# Side-chain substitutions in a minibinder against D-alanine–D-alanine ligase

Hydrocarbon side chains, carboxylates and exposed backbone lie close together at this site on bacterial D-alanine–D-alanine ligase. A binder has to cover the nonpolar surface while leaving the polar groups with partners, either water or its own side chains. The binding effects described here, like the structures, came from prediction and were not measured.

Target sequence: MEDINKIAVICGGSSPEREVSINSGNGVKDALLQLGFKSDLIDYSDIQDFNDLYDYELVFIALHGFEGENGELQARLDKMNIIFTGSKSSACSNTWNKNLCKTILNENSINTPNSILLNNLKNCSNNPFDCFEKKFGYKPNLFMKPCEDGSSIDIFKISNDEDYKKAKLNCLNLEREFIFEESIEGREFTVTIIGNKCYPVIEIKTQNDFYDYDAKYISDDTILDQAKLSDNELNIINDIALRAFHALKCSGWARVDIIQDKNGNFNVIEINTVPGMTSHSCVPKSASFMGLSYQDVIKEILINV

Starting binder sequence: MSKFFKFFLKNDGGDDIKKLIKEFGEELKKLIKMIKESKDEKIQKHLRRRFRFSLFKFFLKLIYIFKKR

The 69-residue minibinder faced the target mainly through its third helix, which held every substituted position unless stated otherwise. Each trial was compared with the working design, the best one up to that point, beginning with the starting sequence.

## Trial 1: L60A

Binder L60 lay against K299 and I303 in a target helix. With alanine in its place, the design was far inferior by the score and was set aside.

No reliable binding pose emerged. Alanine keeps a helix stable but ends at a methyl group, so it probably could not reach the isoleucine or the hydrocarbon stem of the lysine.

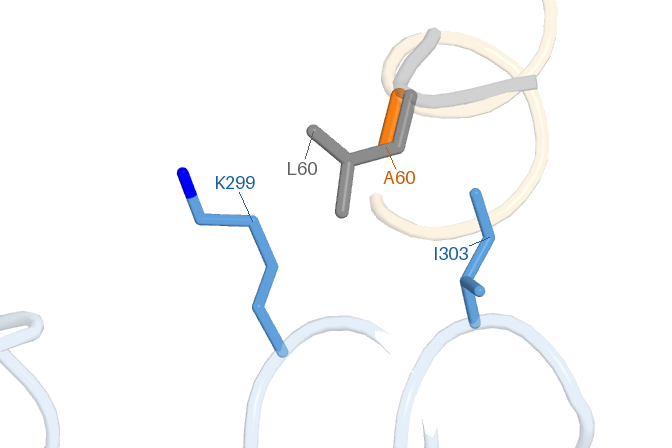
L60A laid onto the earlier design's pose, with the old side chain in gray, the new one in orange and target K299 and I303 in blue. Each close-up shows one of several predicted models, with close polar atoms joined by dashes; the description keeps to bonds found in a majority of the models.

## Trial 2: F56M

The ring of binder F56 rested on target F37. The methionine variant underperformed badly in silico and was dropped.

It could not be placed on the target with confidence. Methionine is nonpolar too, but a thin, flexible chain may be a poor replacement for a broad, rigid ring beside another aromatic residue.

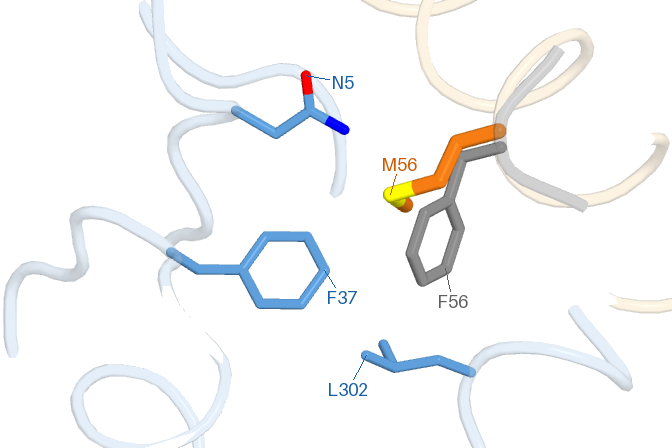
F56M overlaid on the earlier design's pose, beside target N5, F37 and L302.

## Trial 3: I43F

Binder I43 touched target Y54. Phenylalanine here was superior by the score, and I43F entered the working design.

F43 kept the tyrosine contact and also reached target N81, so the larger ring plausibly covered this patch more fully. Other contacts shifted as well. Binder R49 gained a hydrogen bond to the backbone of target D55 and packing against target Y56, while binder R52 lost its salt bridge to target E57.

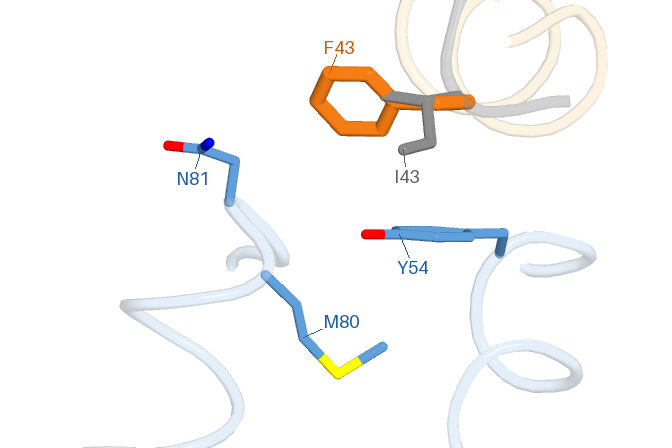
I43F with target Y54, M80 and N81.

## Trial 4: F53L

Binder F53 sat among target L58, I83, L302 and V305, with E57 alongside. Shortening it to leucine gave a design that was much inferior by the score, so phenylalanine stayed.

The model found no dependable arrangement of the complex. Leucine suits nonpolar surroundings, but it was probably too small to span this cluster.

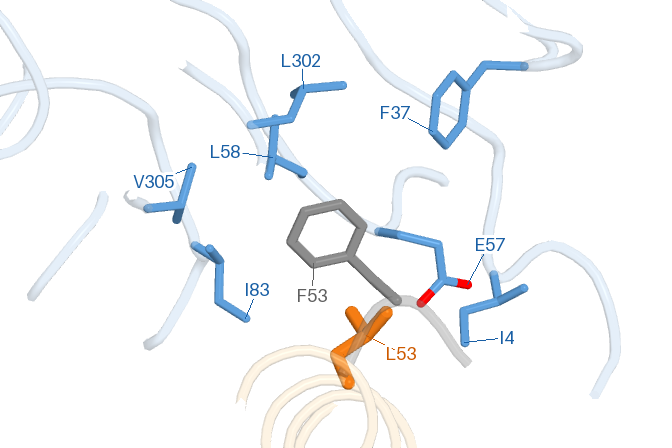
F53L among target residues including L58, I83, L302 and V305.

## Trial 5: F53W

The same phenylalanine, in the same nonpolar cluster, was replaced with tryptophan. This variant underperformed by a wide margin in silico and was not kept.

Its pose was also uncertain. Tryptophan is bulkier and brings a ring NH that may have lacked a partner. The failure of both a smaller and a larger residue suggested a pocket that selects for shape.

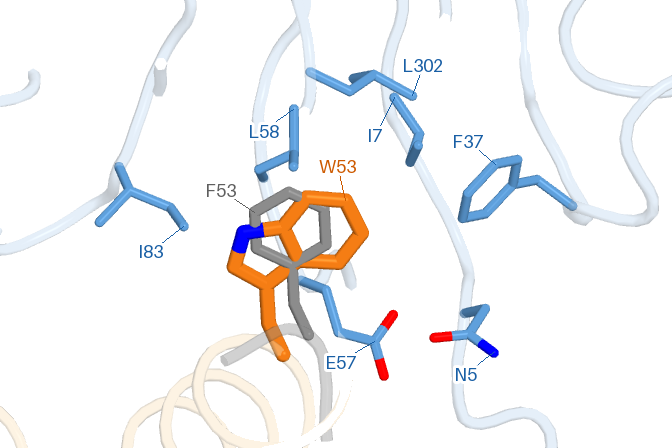
F53W near target F37, L58, I83 and L302.

## Trial 6: R49G

Binder R49 formed a salt bridge with target D3, hydrogen-bonded to the backbone of target Y54 and D55, and lay along D55, Y56 and E57. Glycine, which removes the whole side chain, outperformed it in silico and was carried forward.

G49 only grazed target E57. The contacts do not explain the gain, especially as glycine usually destabilizes a helix. Possibly, immobilizing the arginine and stripping away its water cost more than its bonds repaid.

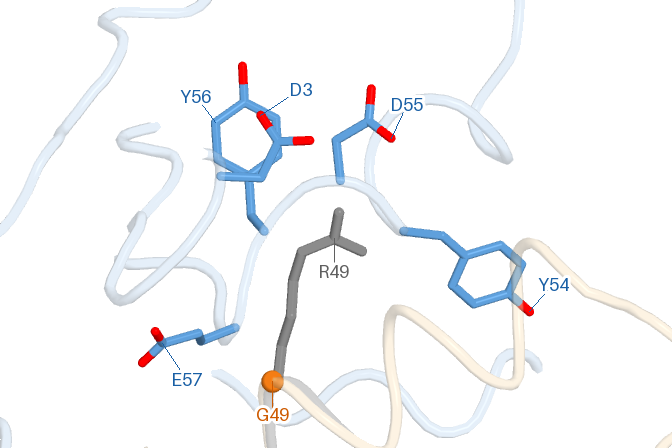
R49G beside target D3, Y54, D55, Y56 and E57.

## Trial 7: M34T, K42S, R52Y and Y64T

M34, in the binder's second helix, touched target N81. Binder K42 paired with target D52, bonded to the backbone of N51 and leaned on Y54. Binder R52 brushed target D3, I4, N5 and E57, while binder Y64 hydrogen-bonded to target E300 and packed against it and I303. Substituting all four left the design far inferior by the score, and none was retained.

No trustworthy pose remained. Shorter side chains at 34, 42 and 64 may have withdrawn several supports at once, but no single substitution could be blamed.

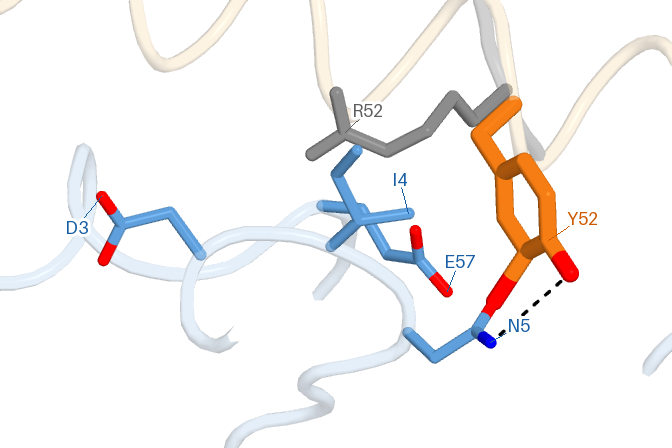
R52Y with target D3, I4, N5 and E57.

## Trial 8: F56W

Binder F56, still resting on target F37, was enlarged to tryptophan. The result was superior by the score and became the working design.

W56 kept F37 and extended to target K299 and L302. Together with the methionine result, this suggested that the position rewards a wide aromatic face, here one able to bridge from a target loop to the neighboring helix.

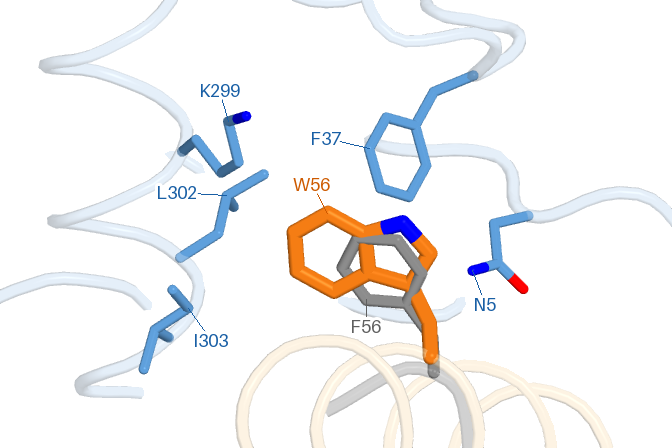
F56W with target residues including F37, K299 and L302.

## Trial 9: K42R

Binder K42 made a salt bridge to target D52 and lay against target Y54. Arginine preserved the positive charge. It underperformed severely in silico, and lysine remained.

The variant had no convincing pose, leaving the cause unclear. Arginine's longer reach and flat guanidinium group may not have fitted where the compact ammonium group did.

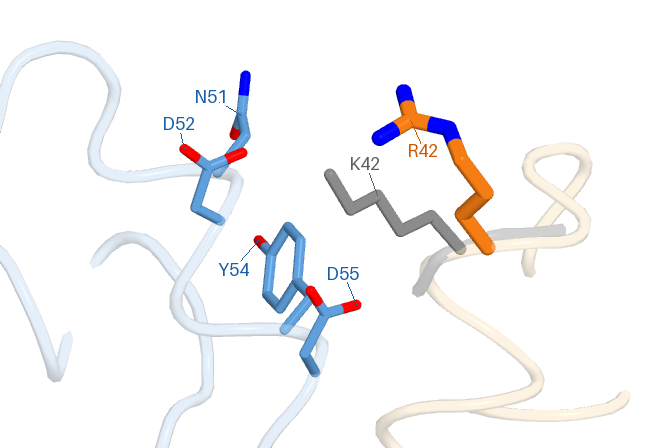
K42R placed on the earlier design's pose, with target N51, D52, Y54 and D55.

## Trial 10: R50L, R52S, W56F and K57Q

Binder R50 bonded to the backbone of target N81 and packed on I83, and binder R52 was again paired with target E57. Binder W56 covered target F37, K299 and L302, while binder K57 touched target I303 and bonded to the backbone of V305. The combined variant was far inferior by the score and was discarded.

Its placement was unreliable. W56F reversed an earlier gain, leucine could not supply R50's side-chain hydrogen bond, and three positive charges disappeared near an acidic surface. Any of these could have contributed.

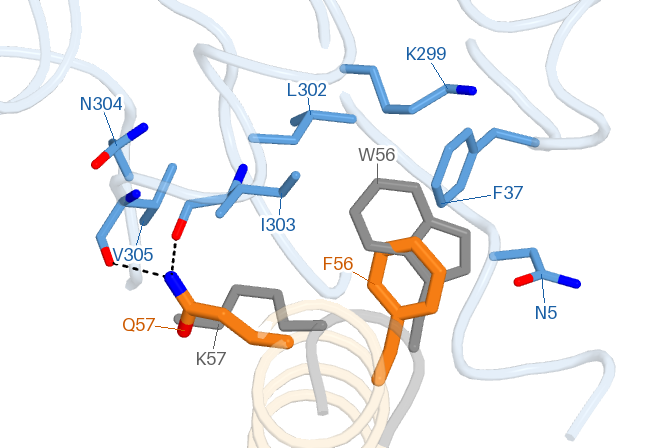
K57Q and W56F near target F37, K299, L302, I303 and V305.

## Trial 11: F53L

Leucine was tried again, now in a binder carrying G49 and W56, where F53 contacted target L58, I83, L302 and V305. It underperformed in silico, plainly though less severely than before, and F53 was kept.

This time a pose was available. L53 touched target E57 and L58 but no longer reached I83, L302 or V305, supporting the inference that leucine underfills the pocket.

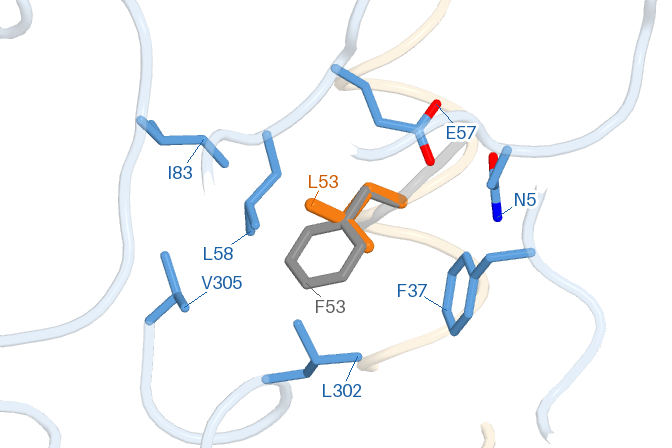
F53L with target residues including E57, L58, I83, L302 and V305.

## Trial 12: G25E, K45R, L60M and Y64Q

Neither G25, in the binder's second helix, nor binder K45 had a consistent target contact. Binder L60 touched target K299 and I303, and binder Y64 bonded to target E300 while packing against it and I303. Together the substitutions outperformed the working design in silico, and all four were adopted.

E25 and R45 likewise made no lasting contact. M60 retained target I303 but lost K299, Q64 kept the E300 hydrogen bond and the I303 contact, and binder W56 now reached I303 too. Packing around that isoleucine may have improved, or glutamate may have steadied the second helix. The credit could not be divided.

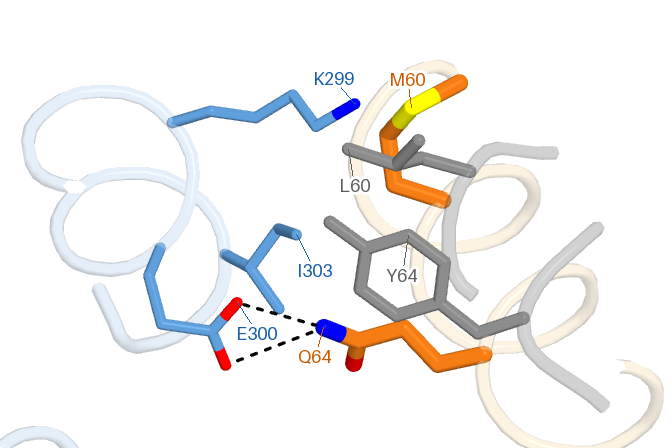
Y64Q and L60M with target K299, E300 and I303.

## Trial 13: F43I, L47I, R50Q and K61P

Binder F43 touched target Y54 and N81, whereas binder L47 had no regular partner. Binder R50 engaged the target's N81 backbone and I83, and binder K61 lay on target I303. By the score, this set was greatly inferior, and the working design stood.

I43 lost N81, I47 still had no steady contact, and Q50 preserved the arginine's contacts. P61 scarcely reached I303, and binder Q64 lost its bond to target E300. Proline lacks a backbone NH and may have distorted the helix, although the reversal at 43 and the other substitutions could also have mattered.

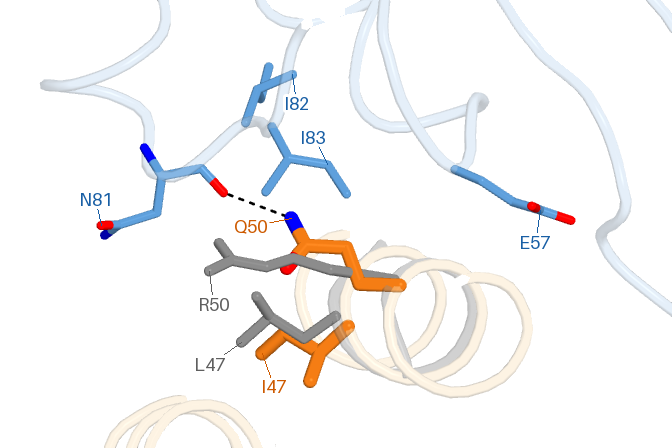
R50Q and L47I with target E57, N81, I82 and I83.

## Trial 14: R50H, R52Y, W56V and M60V

Binder R50 held the target's N81 backbone and I83, while binder R52 skimmed target E2, I4, N5 and E57. Binder W56 spanned target F37, K299, L302 and I303, and binder M60 also touched I303. The variant underperformed heavily in silico and was rejected.

No pose could be assigned with confidence. Valine is short and favors helices poorly, so losses at 56 and 60 would fit the earlier trials, but their effects were not isolated.

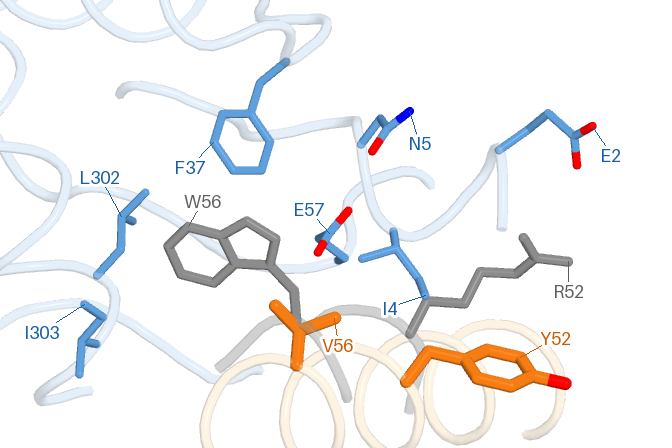
R52Y and W56V among target residues including N5, F37, E57, L302 and I303.

## Trial 15: R52K

Binder R52 made only glancing contact with target E2, I4, N5 and E57. Lysine was about level with it by the score, so the working design kept arginine.

K52 was similarly loose, brushing target D3, I4, N5 and E57. At this edge of the interface, the exact shape of the cation seemed to matter little.

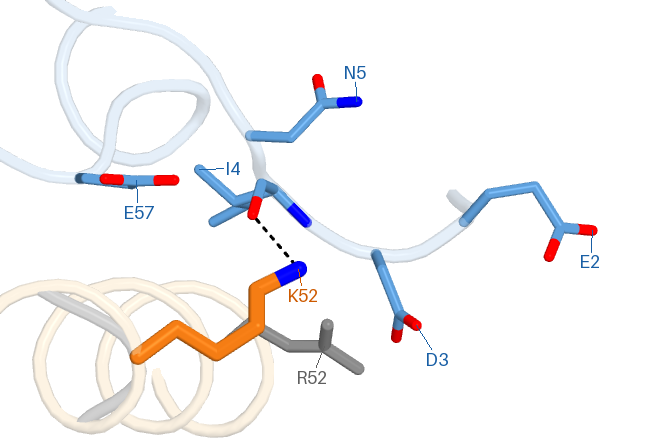
R52K with target E2, D3, I4, N5 and E57.

## The resulting design

The best design overall came from trial 12 and carried G25E, I43F, K45R, R49G, F56W, L60M and Y64Q. It was far superior to the start by the score, and its interface was predicted with confidence.

Final binder sequence: MSKFFKFFLKNDGGDDIKKLIKEFEEELKKLIKMIKESKDEKFQRHLRGRFRFSLWKFFMKLIQIFKKR

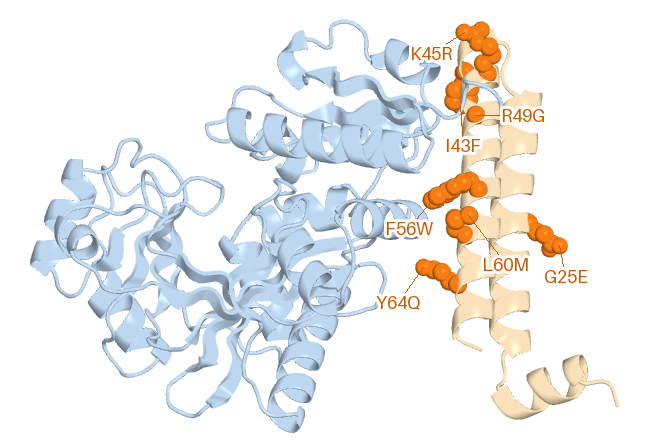
The final complex, with the target in pale blue, the binder in pale orange and side chains that differ from the start as orange spheres.

## What the predictions favor at this site

The predictions favored three aromatic residues on the binder's third helix: phenylalanine at 43 against target Y54 and N81, phenylalanine at 53 among target L58, I83, L302 and V305, and tryptophan at 56 between target F37 and the helix bearing L302. Position 60 appeared to need a nonpolar chain long enough to reach target I303, such as leucine or methionine.

Around this core, lysine was preferred at 42, beside target D52. Binder H46, R50 and K57 bonded to the target's backbone and Q64 to its E300, though none was tested alone. Position 52 accepted arginine or lysine, and 49 fared better with glycine than arginine.

The predictions argued against leucine or tryptophan at 53, methionine at 56, alanine at 60, arginine at 42 and, less certainly, proline within the binding helix. Above all, they favored side chains whose size and shape matched their own patch of the target.